User: Which surface of the ribonuclease P protein component from Bdellovibrionales does this antibody Fv cover?

Target: MNKTKQNKTEQNKLVTLNLKEDFSNLKKNGNTFRPVSWALFNYKKNIYTYSRFAWTIPSYLATAVIRNRLKRWCRTIAKEHKDLNNNDINIVFLRQKKDFYKNLNYETFSSGLKKALQNIQK

Starting Fv: VH: EVQLQQSGAELVKPGSSVKISCKTSGDTSTWALYNWVKQSHGKSLEWIGNIFSDGSDTRYNQKFKGKATLTVDKSSSTAYIQLNSLTSEDSAVYYCARRVVVTTKRGKKTMEYWGQGTTLTVSS VL: DIVMTQSPASLSASVGDTVTITCRASEFINILLTWYQQKQGGSPQLLVYAASNLADAVPSRFSGSGSGTQFSLKINRLQPEDFGTYYCQHFSESLSAFGGGTKLEIK

Predicted complex (target, then binder):
Amino acid sequence: MNKTKQNKTEQNKLVTLNLKEDFSNLKKNGNTFRPVSWALFNYKKNIYTYSRFAWTIPSYLATAVIRNRLKRWCRTIAKEHKDLNNNDINIVFLRQKKDFYKNLNYETFSSGLKKALQNIQK
Amino acid sequence: EVQLQQSGAELVKPGSSVKISCKTSGDTSTWALYNWVKQSHGKSLEWIGNIFSDGSDTRYNQKFKGKATLTVDKSSSTAYIQLNSLTSEDSAVYYCARRVVVTTKRGKKTMEYWGQGTTLTVSS
Amino acid sequence: DIVMTQSPASLSASVGDTVTITCRASEFINILLTWYQQKQGGSPQLLVYAASNLADAVPSRFSGSGSGTQFSLKINRLQPEDFGTYYCQHFSESLSAFGGGTKLEIK
């Protein structure tokens, strides 16, 4: 499982989730919102002054090149929405038909996730 | 003014159980994290565990799994720790602390309030 | 489990001195470190959260710094009320542990 590590040189800008227990807590006790057919958000309010992000991009969804592109896009979205009412957030990507993620562009990606981000910020 | 009031000192026999309360007054926040902390006489602080104010996501120091049970009564804003199978090594002061994040004009900040401590003495 | 190693264990200093207390985490904890002051007979009090942010009503002569695994609390121009025991605590990933404490005594 390839989880994104926090960028050490950008203190206090983006913090990611790392522990297996944090992911279990989101699944067990968190909220789920599915803004699109290809992604859902697991989230729960935390006790920090900022949100913490993770993304689950299973290896069977796409090639490593495409999965790394999705990770970069996730980091971009996360940096633009750092203060999501201090939630822990996992963006889970779902199985789709062949080449769906290969053909996904950033505009569709970002607009597809926007409603979930707005919902969490409420 | 936010206050955490803990229940009074306890003198108990080995093998028994005790339940310590921590009542919050003066706080309008609906989301908080309660921490429980042990301090044996003359020793350092030791983290026992934490629980959110809605009773969710309880986490324990491995050392205290099976010894301590954390609960919350949401309606009374009261956190509890139950300590089981007491021995003399459980004699200590037990603190609760309530951590909240508040939004101010300058951004978010952490506030943390501590109870006065509850002295537990386990003697035969 | 993440272990917090705090040093020195005790420190003697005079009013007016500047002192530095350090805390090292056994694993990366980002900035998720808290500093507390405990005066004799009292409960711990929050001094610094998220490594460097001063809590309410804490004098500006206190400052916290660090990230990752190395952290420091600096106290400038020590006052009589600053003597006591100082603890670091991590809150990484919804788990926690305290350092062993630093007793700051008047020389």
């Amino acid at each position: 499982m390839n989880k994104t590590k926090q960028n050490k040189t950008e203190q206090n800008k983006l913090v990611t989730l790392n522990l297996k227990e944090d992911f279990s807590n989101l699944k067990k006790n968190g909220n789920t919102f599915r803004p699109v057919s290809w992604a859902l958000f697991n989230y729960k309010k935390n006790i920090y002054t900022y949100s913490r992000f993770a993304w689950t991009i299973p290896s069977y969804l796409a090639t490593a090149v495409i999965r790394n592109r999705l990770k970069r896009w996730c980091r971009t979205i996360a940096k633009e929405h750092k203060d999501l009412n201090n939630n822990d957030i996992n963006i889970v990507f779902l199985r789709q038909k062949k080449d769906f993620y290969k053909n996904l562009n950033y505009e569709t990606f970002s607009s597809g996730l926007k409603k979930a981000l707005q919902n969490i910020q409420k | 003014e936010v206050q955490l009031q803990q229940s009074g000192a306890e003198l108990v026999k080995p093998g028994s159980s005790v339940k310590i309360s921590c009542k919050t007054s003066g706080d309008t926040s609906t989301w908080a994290l309660y921490n429980w902390v042990k301090q044996s006489h003359g020793k350092s602080l030791e983290w026992i565990g934490n629980i959110f104010s809605d009773g969710s996501d309880t986490r324990y120091n491995q050392k205290f799994k099976g010894k301590a049970t954390l609960t919350v009564d949401k309606s009374s804003s009261t956190a509890y720790i139950q300590l089981n199978s007491l021995t003399s090594e459980d004699s200590a002061v037990y603190y609760c602390a309530r951590r909240v994040v508040v939004t101010t004009k300058r951004g978010k900040k952490t506030m943390e309030y501590w109870g006065q401590g509850t002295t537990l003495t386990v003697s035969s | 489990d993440i272990v917090m190693t705090q040093s020195p264990a005790s420190l003697s200093a005079s009013v007016g001195d500047t002192v530095t207390i350090t805390c090292r985490a056994s694993e990366f904890i980002n900035i998720l470190l808290t500093w507390y002051q405990q005066k004799q007979g009292g409960s711990p009090q929050l001094l610094v959260y998220a490594a460097s942010n001063l809590a309410d009503a804490v004098p500006s002569r206190f400052s916290g710094s660090g990230s990752g695994t190395q952290f420091s609390l600096k106290i400038n121009r020590l006052q009589p009320e600053d003597f006591g025991t100082y603890y670091c605590q991590h809150f990484s990933e919804s788990l926690s542990a305290f350092g062993g404490g630093t007793k700051l005594e008047i020389k």

Expert: Mainly the strand end and loop from Lys44 to Thr49, plus nearby Asp83 and Asn86. H: and L: mark the binder's heavy and light chains, each numbered sequentially; target residues have no prefix. All structures and binding effects here are a model's predictions, plausible but unmeasured.

User: H:Trp31, in CDR-H1, rests against Lys45 and hydrogen-bonds to the Asn46 backbone. Evaluate H:Trp31Glu: predicted better binder, worse, or equivalent?

Expert: Worse, so the starting design remains the baseline. The model cannot place this variant reliably. Even beside a lysine, a negative charge apparently cannot replace the ring's nonpolar surface.

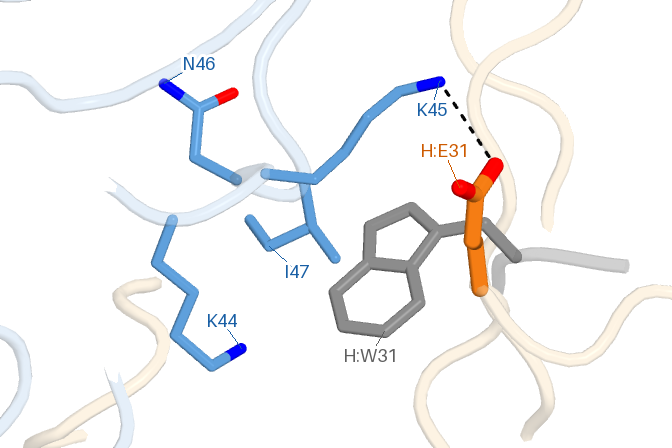
H:Trp31Glu with target Lys44 to Ile47; old side chain gray, new orange, target blue. These views use one predicted model apiece and draw its polar contacts as dashes; some don't hold up in repeat predictions, and the text doesn't count them.

User: L:Phe91, in CDR-L3, grazes Tyr48. Is predicted binding gained or reduced with L:Phe91Ile?

Expert: Reduced, and the baseline stays. No dependable arrangement emerges, and so faint a contact hardly explains the loss.

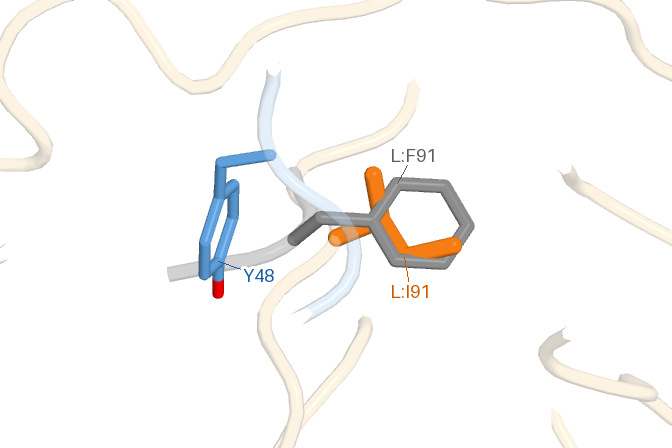
L:Phe91Ile laid onto the earlier design's pose, with target Tyr48.

User: Tell me if H:Trp31Phe, replacing the tryptophan against Lys45 and Asn46, compromises predicted binding.

Expert: It strengthens it, and becomes the baseline. Phenylalanine gives up the hydrogen bond but lies against Lys45, Asn46 and Ile47; a smaller nonpolar side chain may fit more easily. Elsewhere, H:Ser56 reaches Asn29, H:Phe52 leaves Ile47, and H:Lys108 trades its Asp83 salt bridge for a hydrogen bond to Asn85.

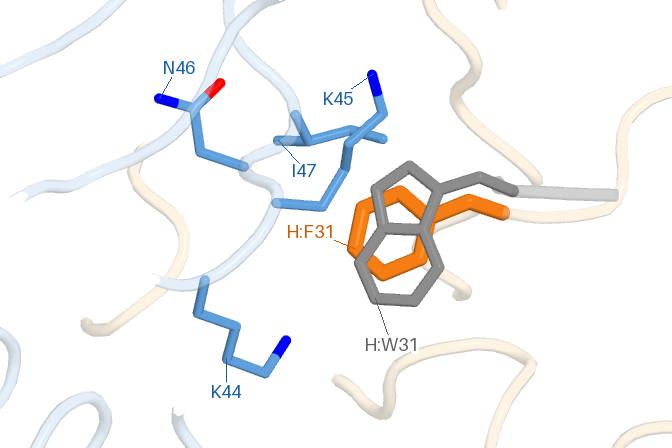
H:Trp31Phe with target Lys44 to Ile47.

User: Besides that bond, H:Lys108 in CDR-H3 touches Thr49 and Asn86. In the model, does H:Lys108Asn tighten or loosen the complex?

Expert: It tightens it, and is carried forward. Asparagine stays against Thr49 and hydrogen-bonds to its backbone, which a short amide probably does more readily than a long, flexible lysine. H:Val101 gains Asn86 and H:Phe52 regains Ile47, although H:Arg99 leaves Ile47 and H:Asp57 comes close to Asp22.

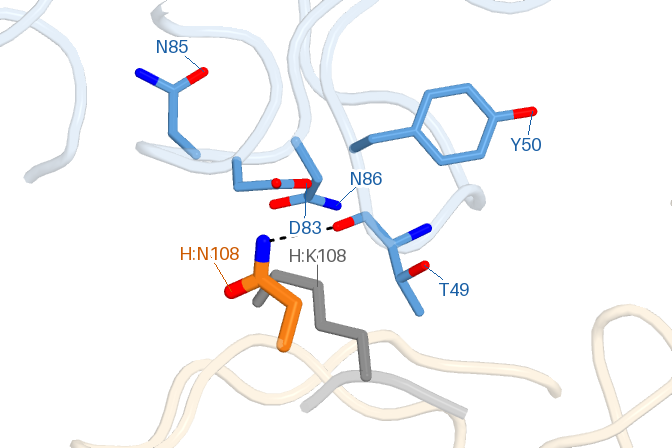
H:Lys108Asn with target Thr49, Tyr50, Asp83, Asn85 and Asn86.

User: H:Leu33, in CDR-H1, presses against Ile47. Up, down, or flat: predicted binding after H:Leu33Lys?

Expert: Sharply down, with no trustworthy placement, so leucine stays. Putting a charge against a hydrophobic side chain is probably costly.

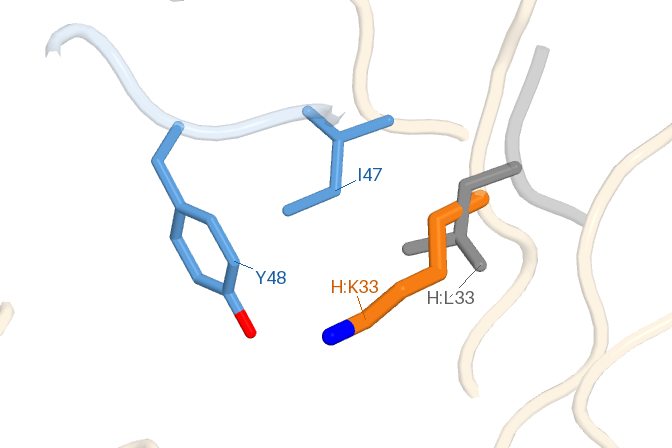
H:Leu33Lys with target Ile47 and Tyr48.

User: H:Val101, in CDR-H3, nestles among Ile47, Tyr48, Thr49 and Asn86. Evaluate H:Val101His: predicted better, worse, or equivalent?

Expert: Much worse, and valine stays. The docking becomes uncertain, perhaps because a larger, polar ring cannot fit where valine sits.

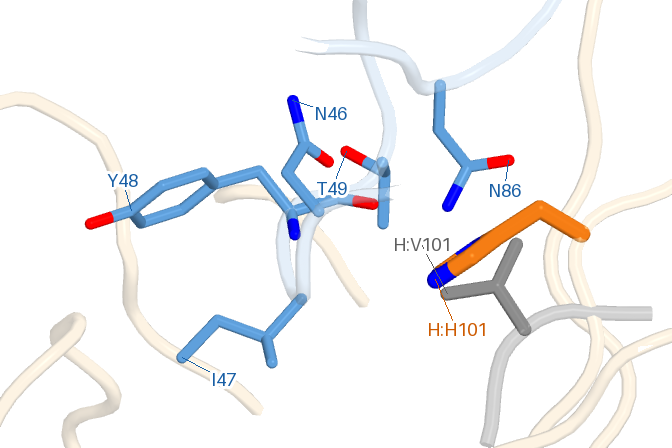
H:Val101His with target Asn46 to Thr49 and Asn86.

User: L:Phe91 still only brushes Tyr48. On the present baseline, is predicted binding gained or reduced with L:Phe91Ile?

Expert: Neither; it is about unchanged, and is not adopted. Isoleucine makes no lasting target contact, while H:Asn108 gains a hydrogen bond to the Asp83 backbone. The earlier loss evidently depends on context; the improved heavy chain may now cushion the change.

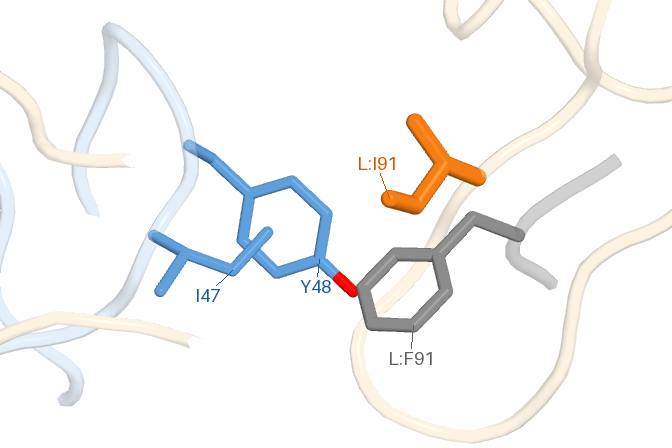
L:Phe91Ile with target Ile47 and Tyr48.

User: Tell me if H:Leu33Ile, at the leucine touching Ile47, compromises predicted binding.

Expert: Yes, severely, so the baseline stands. The model finds no convincing way to seat it. Isoleucine is similarly hydrophobic but branches nearer the backbone, suggesting that shape matters here as well as polarity.

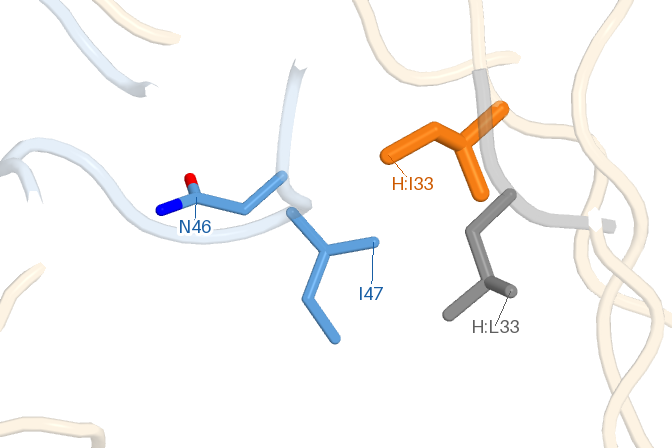
H:Leu33Ile with target Asn46 and Ile47.

User: The framework residue L:Tyr49 leans on the target's Thr49. In the model, does L:Tyr49Lys tighten or loosen the complex?

Expert: It loosens it, so tyrosine stays. Lysine finds no consistent partner, and H:Phe31 loses touch with Asn46. The flat ring likely supports Thr49 in a way a flexible, charged chain cannot.

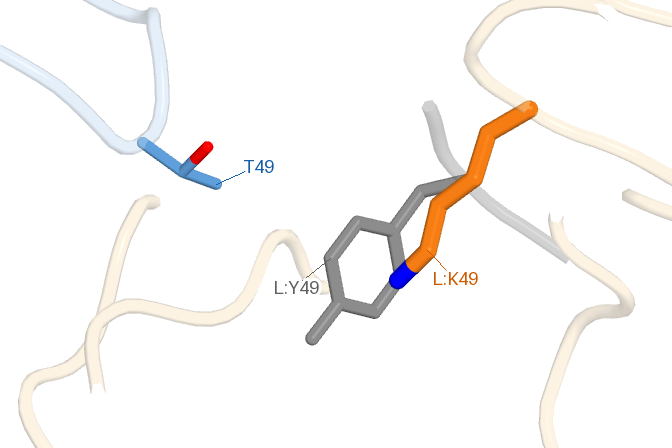
L:Tyr49Lys with target Thr49.

User: H:Phe31 now lies against Lys45 and Asn46. Up, down, or flat: predicted binding after H:Phe31Ile?

Expert: Roughly flat, and phenylalanine is retained. Isoleucine keeps no regular hold on the target, but L:Glu93 gains contact with Ile47 and a hydrogen bond to its backbone, possibly compensating. A ring at H:31 seems dispensable on this baseline.

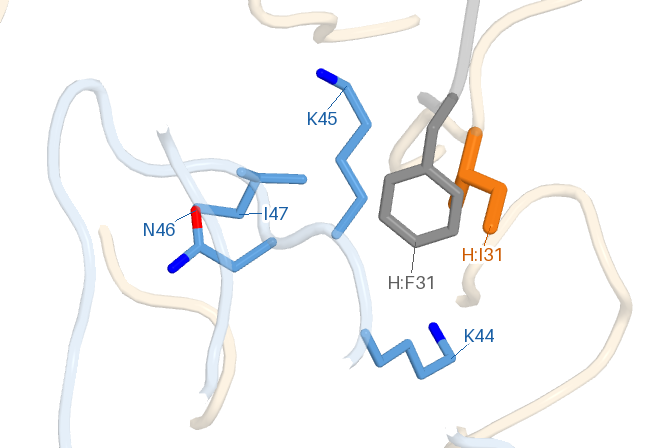
H:Phe31Ile with target Lys44 to Ile47.

User: H:Val101 still meets Ile47, Tyr48, Thr49 and Asn86. Evaluate H:Val101Tyr: predicted better, worse, or equivalent?

Expert: Far worse, leaving the baseline as it is. The variant cannot be positioned with confidence. Tyrosine is bulkier than histidine, so crowding is again plausible.

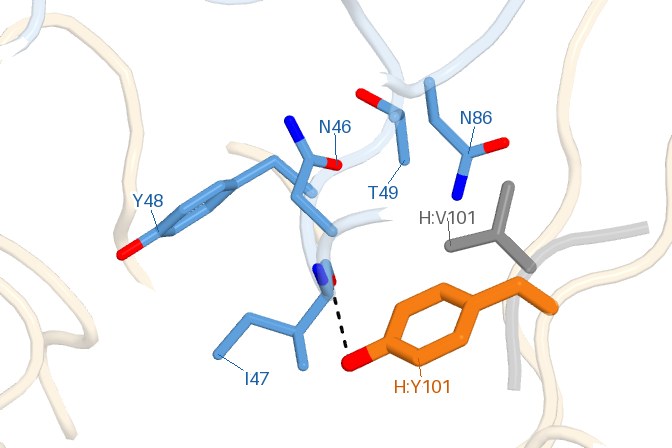
H:Val101Tyr with target Asn46 to Thr49 and Asn86.

User: H:Asp57, in CDR-H2, touches Asn25 and sits near Asp22. Is predicted binding gained or reduced with H:Asp57Ser?

Expert: Gained, making this the new baseline. Serine only skims Asn25, and L:Glu93 loses a contact with Leu19, so the benefit probably comes from removing repulsion between the aspartates.

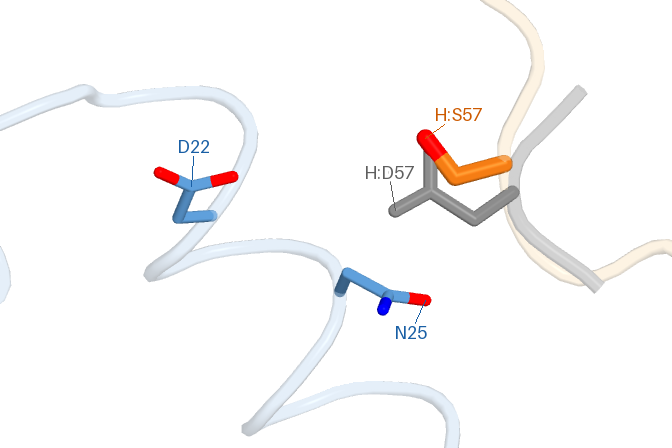
H:Asp57Ser with target Asp22 and Asn25.

User: With that serine in place, tell me if H:Val101His, at the valine against Ile47 to Thr49 and Asn86, compromises predicted binding.

Expert: Yes, heavily again, and it is dropped. The placement is still unreliable; relieving repulsion elsewhere apparently does nothing for the fit here.

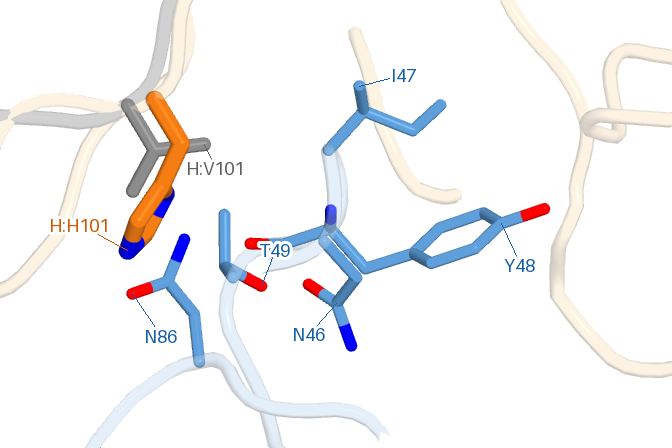
H:Val101His with target Asn46 to Thr49 and Asn86.

User: In the model, does H:Val101Leu, replacing the same valine and its contacts, tighten or loosen the complex?

Expert: It loosens it greatly, with no settled binding mode, so valine remains. Leucine is nonpolar and only one carbon larger, which points to size and shape as the problem shared with histidine and tyrosine.

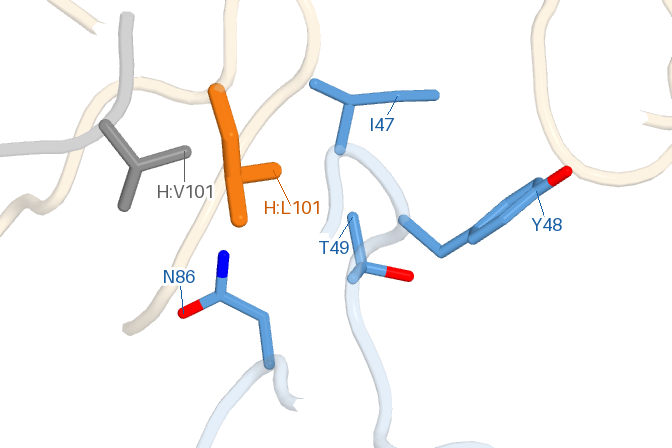
H:Val101Leu with target Ile47, Tyr48, Thr49 and Asn86.

User: Which design comes out best overall?

Expert: The one carrying H:Trp31Phe/H:Lys108Asn/H:Asp57Ser. It is predicted to bind far better than the start, with moderate confidence in its interface.

Final Fv: VH: EVQLQQSGAELVKPGSSVKISCKTSGDTSTFALYNWVKQSHGKSLEWIGNIFSDGSSTRYNQKFKGKATLTVDKSSSTAYIQLNSLTSEDSAVYYCARRVVVTTKRGNKTMEYWGQGTTLTVSS VL: DIVMTQSPASLSASVGDTVTITCRASEFINILLTWYQQKQGGSPQLLVYAASNLADAVPSRFSGSGSGTQFSLKINRLQPEDFGTYYCQHFSESLSAFGGGTKLEIK

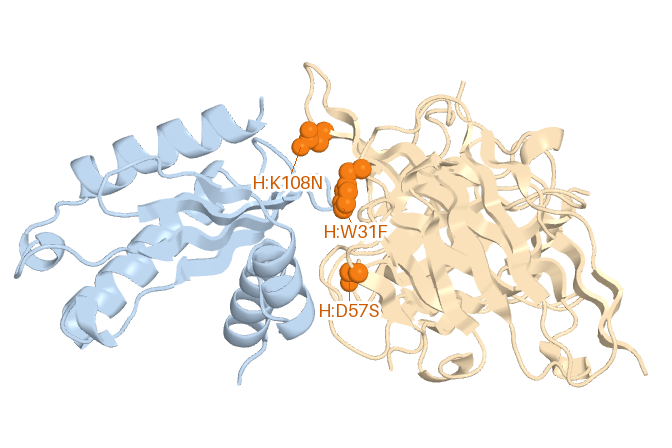
The whole final complex, target pale blue and binder pale orange, with side chains that differ from the start as orange spheres.

User: What does this target want from a binder?

Expert: The predictions favor a closely shaped, nonpolar grip on Ile47 to Thr49: leucine at H:33, valine at H:101, and tyrosine over lysine at L:49. Around it they prefer a short amide at H:108 for the Thr49 backbone, neutral serine at H:57, and a medium-sized nonpolar residue at H:31. Phenylalanine is the safer choice at L:91.

The final model also has salt bridges from H:Asp54 to Lys44, H:Arg59 to Glu21 and Asp22, and L:Glu93 to Arg52, while CDR-L1 covers Glu10 and Leu14. No variant tests those positions.

The predictions argue against a negative charge at H:31 or H:57, anything larger than valine at H:101, and lysine or even isoleucine at H:33.